The target is a DUF1659 domain-containing protein from Eubacteriales.

Target sequence: MAVVKQPYSCSIKLRYQKGVNASGDPIFVNTTYSKAKVTATDQDLYDVATAINSLQNSALLGVYRADDSELINQ

Starting minibinder: EEYEEKFKKLMKFLVEKAFEIMEDDAAFILIQAVFDFFVNYYESLVDPDEKKKEEAIELMKEYKRLMKEYAKKHGLDDFWDLQ

Here is the predicted structure of the unmutated complex.
Amino acid sequence: MAVVKQPYSCSIKLRYQKGVNASGDPIFVNTTYSKAKVTATDQDLYDVATAINSLQNSALLGVYRADDSELINQ
Amino acid sequence: EEYEEKFKKLMKFLVEKAFEIMEDDAAFILIQAVFDFFVNYYESLVDPDEKKKEEAIELMKEYKRLMKEYAKKHGLDDFWDLQ
């Protein structure tokens, strides 16, 4: 028997700069868009993230994919 | 005008791609949240002339029409009517 990984959820996360605080330090924001399909390609997720950032007119700092998986002993 | 053209192009892309790669209700919510950034952008303009105001209103009406059409197509009419 072998342990296998079973993906069950996927999310897109964006990190961007919203502005600066009263001390002049950057304010960073992490936004998550949940319920992406586990079969979504990294390229499609990245393209959606960059389109969102372009519409926000913000400084995109990172695009992240978060996957959750179950480990199953078969 | 440049933002307007950018918005139309990117929103069309988002509508097509988001429903492909996300669950339907999540895709609709994402697209609606992005539209809210558009509304906030135009509402934040300082002293826009009447032509700019009219352009923003027309784009907003057209976008609301398209979102209502997509909500109907995806069986979300009751959600939209509650807003």
């Amino acid at each position: 028997m072998a342990v296998v990984k079973q993906p069950y959820s996927c999310s897109i996360k964006l990190r961007y700069q919203k502005g600066v605080n009263a001390s002049g330090d950057p304010i960073f924001v992490n936004t998550t868009y949940s319920k992406a399909k586990v079969t979504a390609t990294d390229q499609d997720l990245y393209d959606v993230a960059t389109a969102i950032n372009s519409l926000q007119n913000s400084a995109l700092l990172g695009v992240y994919r978060a996957d959750d998986s179950e480990l199953i002993n078969q | 005008e440049e933002y307007e053209e950018k918005f139309k192009k990117l929103m069309k892309f988002l509508v097509e791609k988001a429903f492909e790669i996300m669950e339907d209700d999540a895709a609709f919510i994402l697209i609606q949240a992005v539209f809210d950034f558009f509304v906030n952008y135009y509402e934040s303009l300082v002293d826009p002339d009447e032509k700019k105001k009219e352009e923003a209103i027309e784009l907003m009406k057209e976008y609301k029409r398209l979102m209502k059409e997509y909500a109907k197509k995806h069986g979300l009419d009751d959600f939209w009517d509650l807003q």

All structures and binding outcomes here are computed predictions, untested by experiment.

The first step changes the binder's F to M at position 13, E to K at 20 and E to T at 23. F13 packs against target D47, V48 and A51, while E20 and E23 hydrogen-bond through the backbone to target K37 and K35. Would this variant bind more weakly or more strongly? Far more weakly, the prediction says, so the start remains the running best. No reliable binding arrangement emerges, and no single replacement can be blamed.

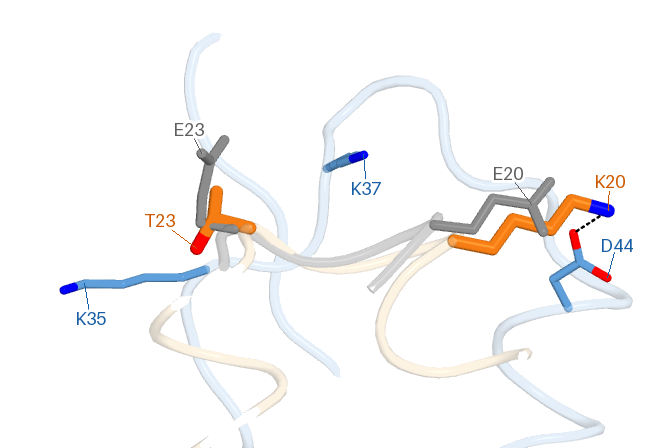
E to K at 20 and E to T at 23 near target K35, K37 and D44, with old side chains gray, new ones orange and target residues blue. The close-ups each come from a single predicted structure, whose polar contacts are dashed; a bond that most other predictions lack is treated as absent in the text.

Binder D25 forms a salt bridge with target K35, and A26 rests against the same lysine. What do D to Q at position 25 and A to E at 26 do to affinity? They lower it sharply in the model, leaving no dependable complex. Glutamate may be too large for the space alanine fills.

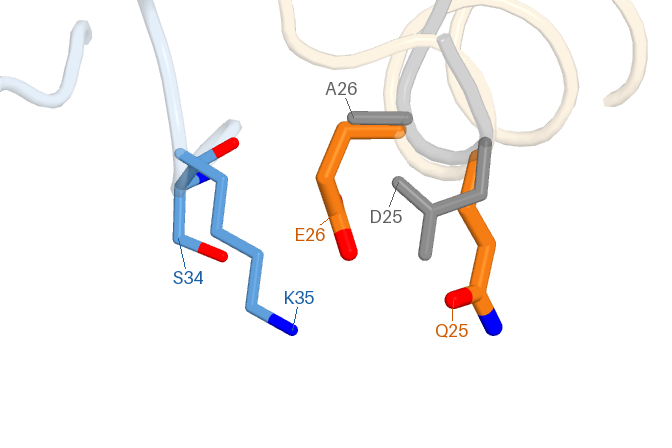
D to Q at 25 and A to E at 26, with target S34 and K35.

Besides D25's salt bridge, the binder has F37 lying against target Q56, while its F79 makes no lasting contact. With D to E at position 25, F to D at 37 and F to Y at 79, does it keep, gain or lose binding? It is predicted to gain, and becomes the running best. The salt bridge disappears, D37 only grazes Q56, and Y79 stays clear of the target. Binder L10 now reaches target S54, but the contacts do not really explain the gain.

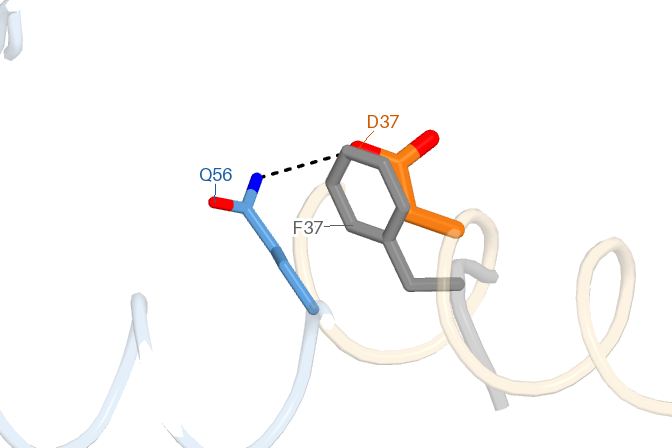
F to D at 37, with target Q56.

Binder I21 nestles against target D44, L45 and V48, with a backbone bond to K37, and binder F38 brushes target L55. Would I to H at position 21 with F to E at 38 weaken or strengthen binding? Weaken it, most likely. E38 bonds to the backbone of target N57, but H21 misses L45, and binder K17 loses its salt bridge to target D44. Those losses may outweigh the new bond.

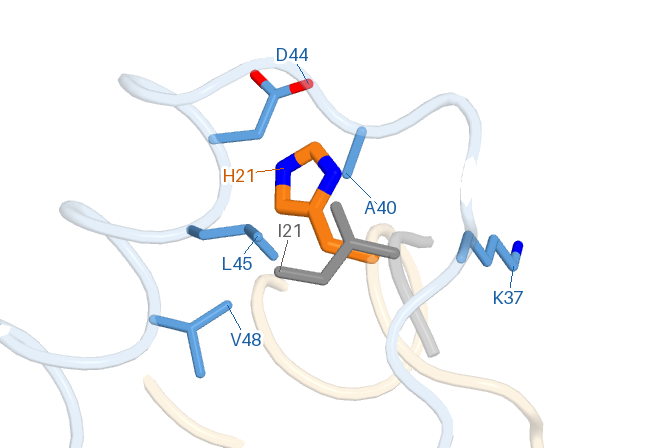
I to H at 21, with target K37, A40, D44, L45 and V48.

Binder L10 sits against target A51, S54 and L55, and binder A18 just reaches target V48. How do L to F at position 10 and A to R at 18 affect affinity? Predicted affinity plunges, and no convincing complex forms. Both side chains grow, so crowding against the target helix is plausible.

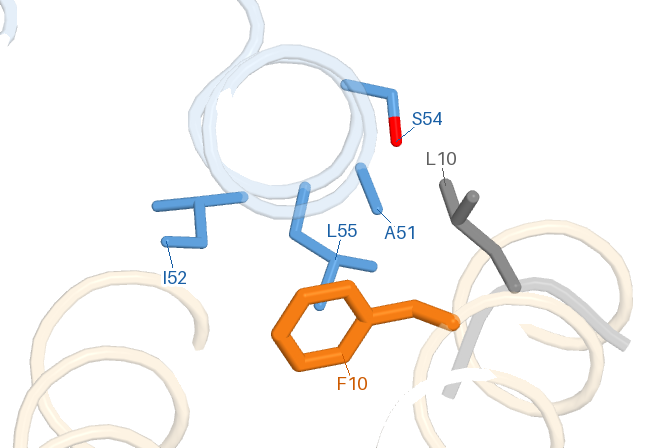
L to F at 10, with target A51, I52, S54 and L55.

The next step pairs E to S at position 2, which has no stable target contact, with L to N at 10, the leucine on target A51, S54 and L55. Is binding expected to hold, rise or fall? It rises in the model, and both replacements join the running best. N10 hydrogen-bonds to S54 and still touches L55, which binder L14 now reaches too. An amide probably suits the serine's hydroxyl, though its effect is not isolated.

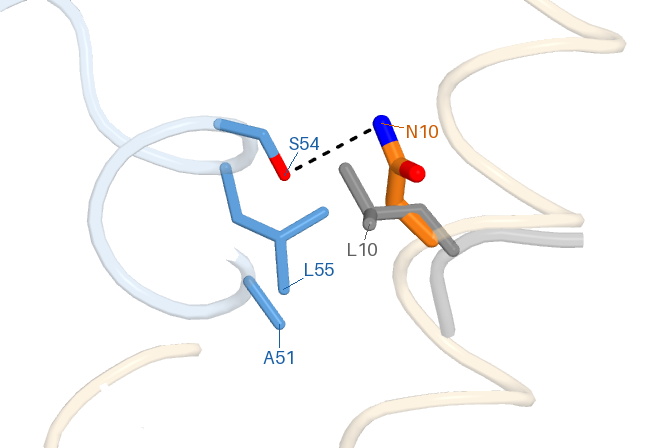
L to N at 10, with target A51, S54 and L55.

Binder K17 lies on target V48 and pairs with D44, beside binder I21, while F38 skims target L55. Would K to I at position 17, I to M at 21 and F to E at 38 bind more weakly or more strongly? Much more weakly, by prediction. E38 finds a salt bridge with target K18, but I17 cannot pair with D44, and M21 trades target L45 for A40. The lost charge pair at 17 is a likely contributor.

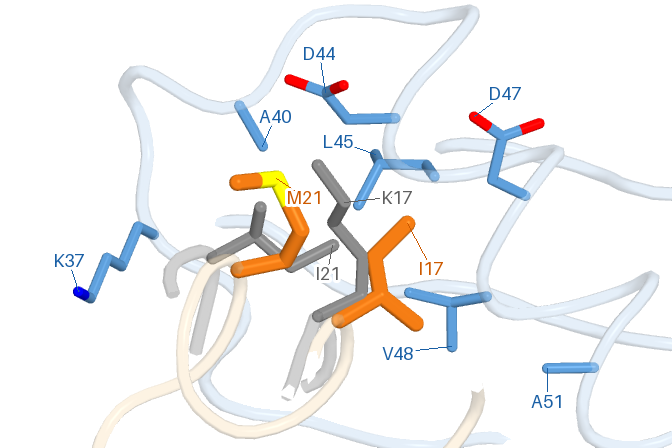
K to I at 17 and I to M at 21, with target residues including D44, L45, D47 and V48.

Binder M11 and Y41 only graze target L55 and N57 respectively, whereas I21 packs on D44, L45 and V48. What do M to G at position 11, I to Q at 21 and Y to N at 41 do to affinity? Nothing meaningful in the model, so the running best stands. N41 loses touch with the target. Q21 gives up L45 but keeps D44, V48 and the backbone bond, which may be enough.

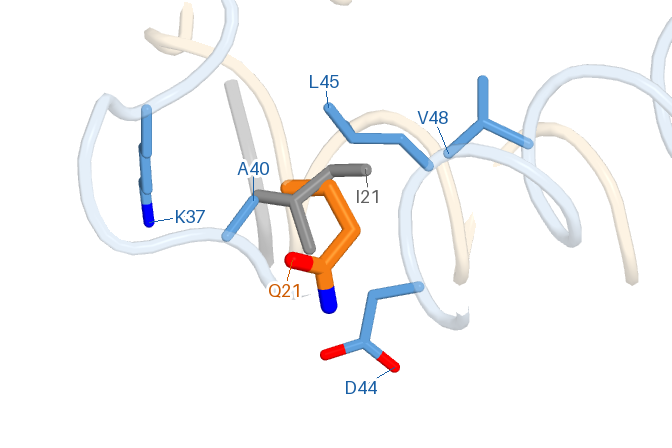
I to Q at 21, with target K37, A40, D44, L45 and V48.

Binder N10 bonds to target S54, L14 covers target A51, I52 and L55, and E20 bonds to target K37 while sitting near the like-charged D44. Do N to K at position 10, L to I at 14 and E to I at 20 keep, gain or lose binding? A loss is predicted. K10 and I14 retain the same partners, but I20 hardly meets the target, and binder T-shaped packing is not what changes: binder V34 slips off target L55 and K17 packs less on D44. Removing the charge repulsion does not rescue this combination.

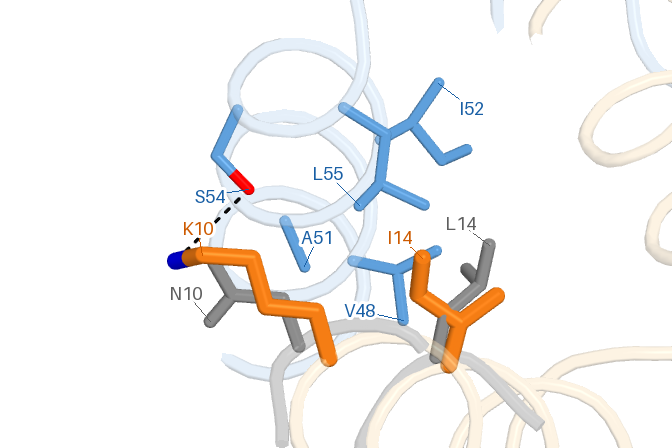
N to K at 10 and L to I at 14, with target V48, A51, I52, S54 and L55.

Would L to Q at position 14 alone, replacing the leucine on target A51, I52 and L55, bind more weakly or more strongly? More weakly, the model suggests. Q14 loses I52 and binder N10 loses its bond to target S54, although binder Y3 picks up contacts. A polar amide is probably a poor match for this greasy patch.

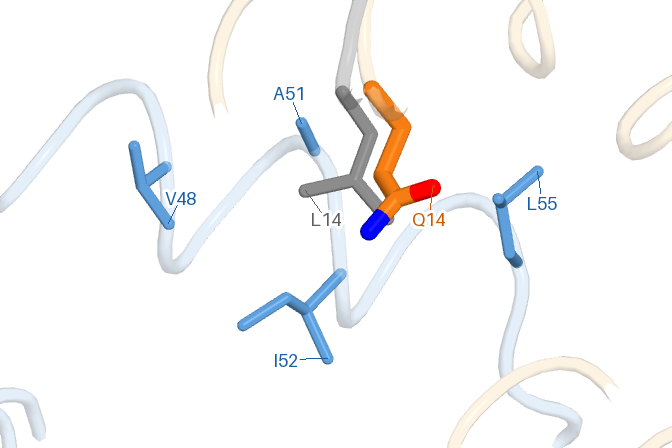
L to Q at 14, with target V48, A51, I52 and L55.

Binder V46, L59 and D77 have no lasting contact with the target. What do V to A at position 46, L to A at 59 and D to E at 77 do to affinity? Computed affinity holds about steady, and they are not kept. The new residues also stay off the target, which probably explains the tolerance.

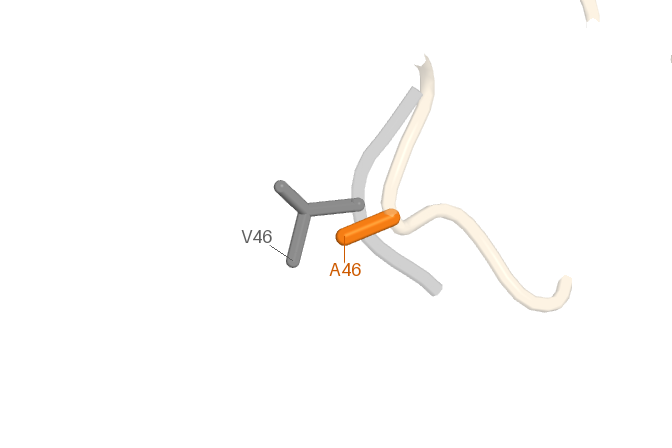
V to A at 46, with no target residue close enough to draw.

Binder I21 touches the acidic target D44 as well as the nonpolar L45 and V48. With only I to K at position 21, should binding hold, improve or decline? It is expected to decline. K21 makes a salt bridge with D44 but abandons both L45 and V48. The extra charge pair apparently cannot pay for that much lost packing.

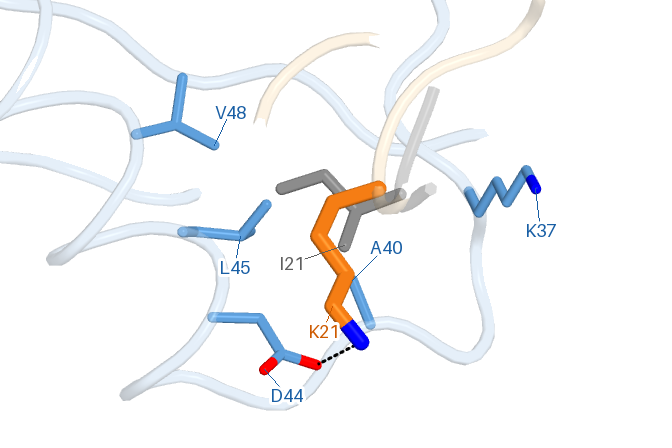
I to K at 21, with target K37, A40, D44, L45 and V48.

Binder F13 lies on target D47 and A51, and M22, in the loop after the first helix, contacts target Y33 and A36. Would F to Y at position 13 with M to V at 22 be weaker or stronger? Far weaker, as modelled. Y13 keeps its partners and adds target V48, while V22 touches target K35 and A36 but loses Y33. Valine may be too short to reach that ring, though the added hydroxyl at 13 could also matter.

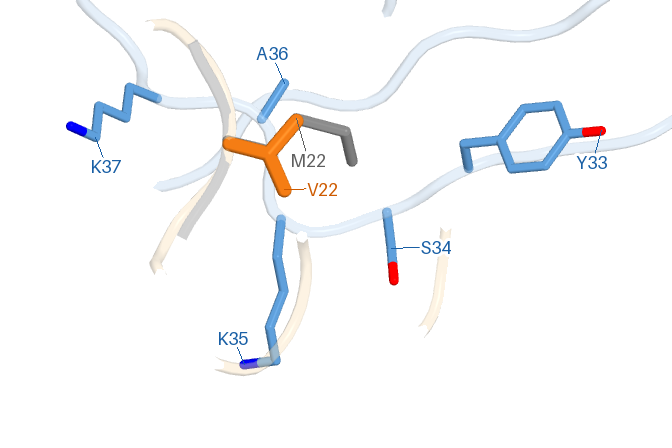
M to V at 22, with target Y33, S34, K35, A36 and K37.

Binder V34, on the second helix, packs against target I52 and L55. What does V to T at position 34 do to affinity? It raises predicted affinity, giving a new running best. T34 keeps both contacts, and binder Y41 gains a hydrogen bond to target N57. Threonine has nearly valine's shape, so the benefit may come indirectly, through a small shift of the helix.

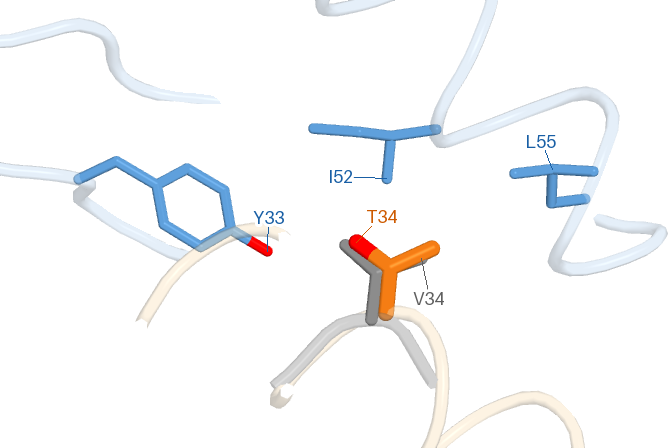
V to T at 34, with target Y33, I52 and L55.

Binder T34 rests on target I52 and L55, and binder D37 now hydrogen-bonds to target Q56. Do T to A at position 34 and D to I at 37 preserve, add or cost binding? They cost binding, the prediction says. A34 scarcely reaches L55, I37 packs on L55 and Q56 without the hydrogen bond, and the Y41 bond to target N57 goes too. This edge seems to favor polar partners over extra grease.

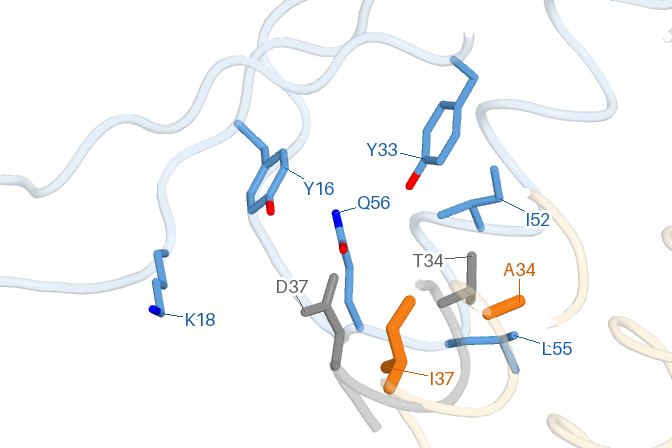
T to A at 34 and D to I at 37, with target residues including I52, L55 and Q56.

Binder F13 contacts target D47 and A51, L14 contacts A51, I52 and L55, and binder I31 has no steady partner. Would F to L at position 13, L to I at 14 and I to F at 31 weaken or strengthen binding? Weakening is predicted. The three positions keep their contact patterns, but binder N10 leaves target L55 and Y41 loses its bond to target N57. Altered side-chain shapes may reseat the helices.

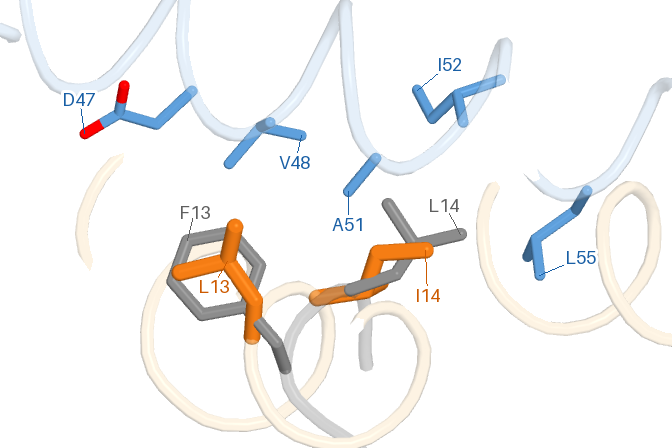
F to L at 13 and L to I at 14, with target D47, V48, A51, I52 and L55.

Binder A33 lightly brushes target Y33. What does A to N at position 33 do to affinity? It lowers it in the model. N33 adds no real contact, while binder F7 and L14 come off target L55 and N10 loses its bond to target S54. The larger side chain may nudge the binder out of position.

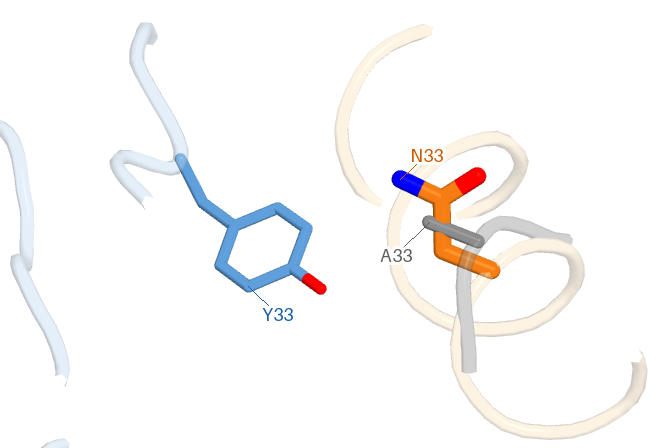
A to N at 33, with target Y33.

The best design overall carries E to S at position 2, L to N at 10, D to E at 25, V to T at 34, F to D at 37 and F to Y at 79. It is predicted to bind far better than the start, with a confidently modelled interface.

Final sequence: ESYEEKFKKNMKFLVEKAFEIMEDEAAFILIQATFDDFVNYYESLVDPDEKKKEEAIELMKEYKRLMKEYAKKHGLDDYWDLQ

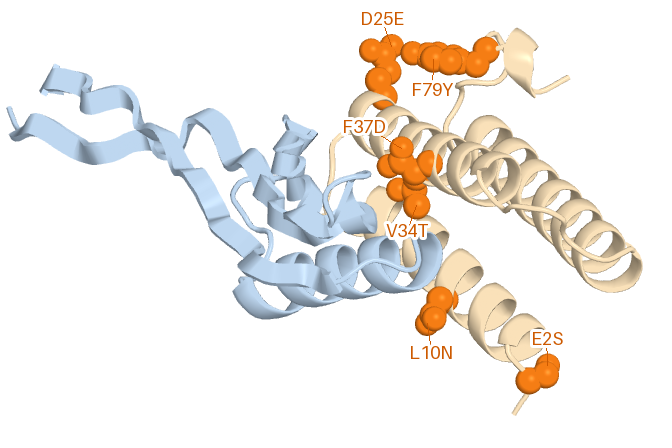
The whole final complex, with the target pale blue, the binder pale orange and side chains that differ from the start as orange spheres.

For this target, the predictions favor a nonpolar core over V48, A51, I52 and L55, supplied by binder F7, F13, L14, I21 and L30, with the valine-sized T34 alongside. Leucine does best among the residues tried at 14. Position 21 appears to need contact with target V48, and tolerates glutamine in one combination. The binder's loop holds target K35 and K37 through backbone bonds, with the long M22 reaching target Y33.

Around that core, the predictions favor well-placed polar groups: binder K17 for target D44, N10 for S54, D37 for Q56 and Y41 for N57. They argue against glutamine at 14, lysine at 21 and asparagine at 33, and, less certainly because other replacements came along, against enlarging A18 or A26 or shortening M22. Above all, they discourage buying a new salt bridge at the price of core packing.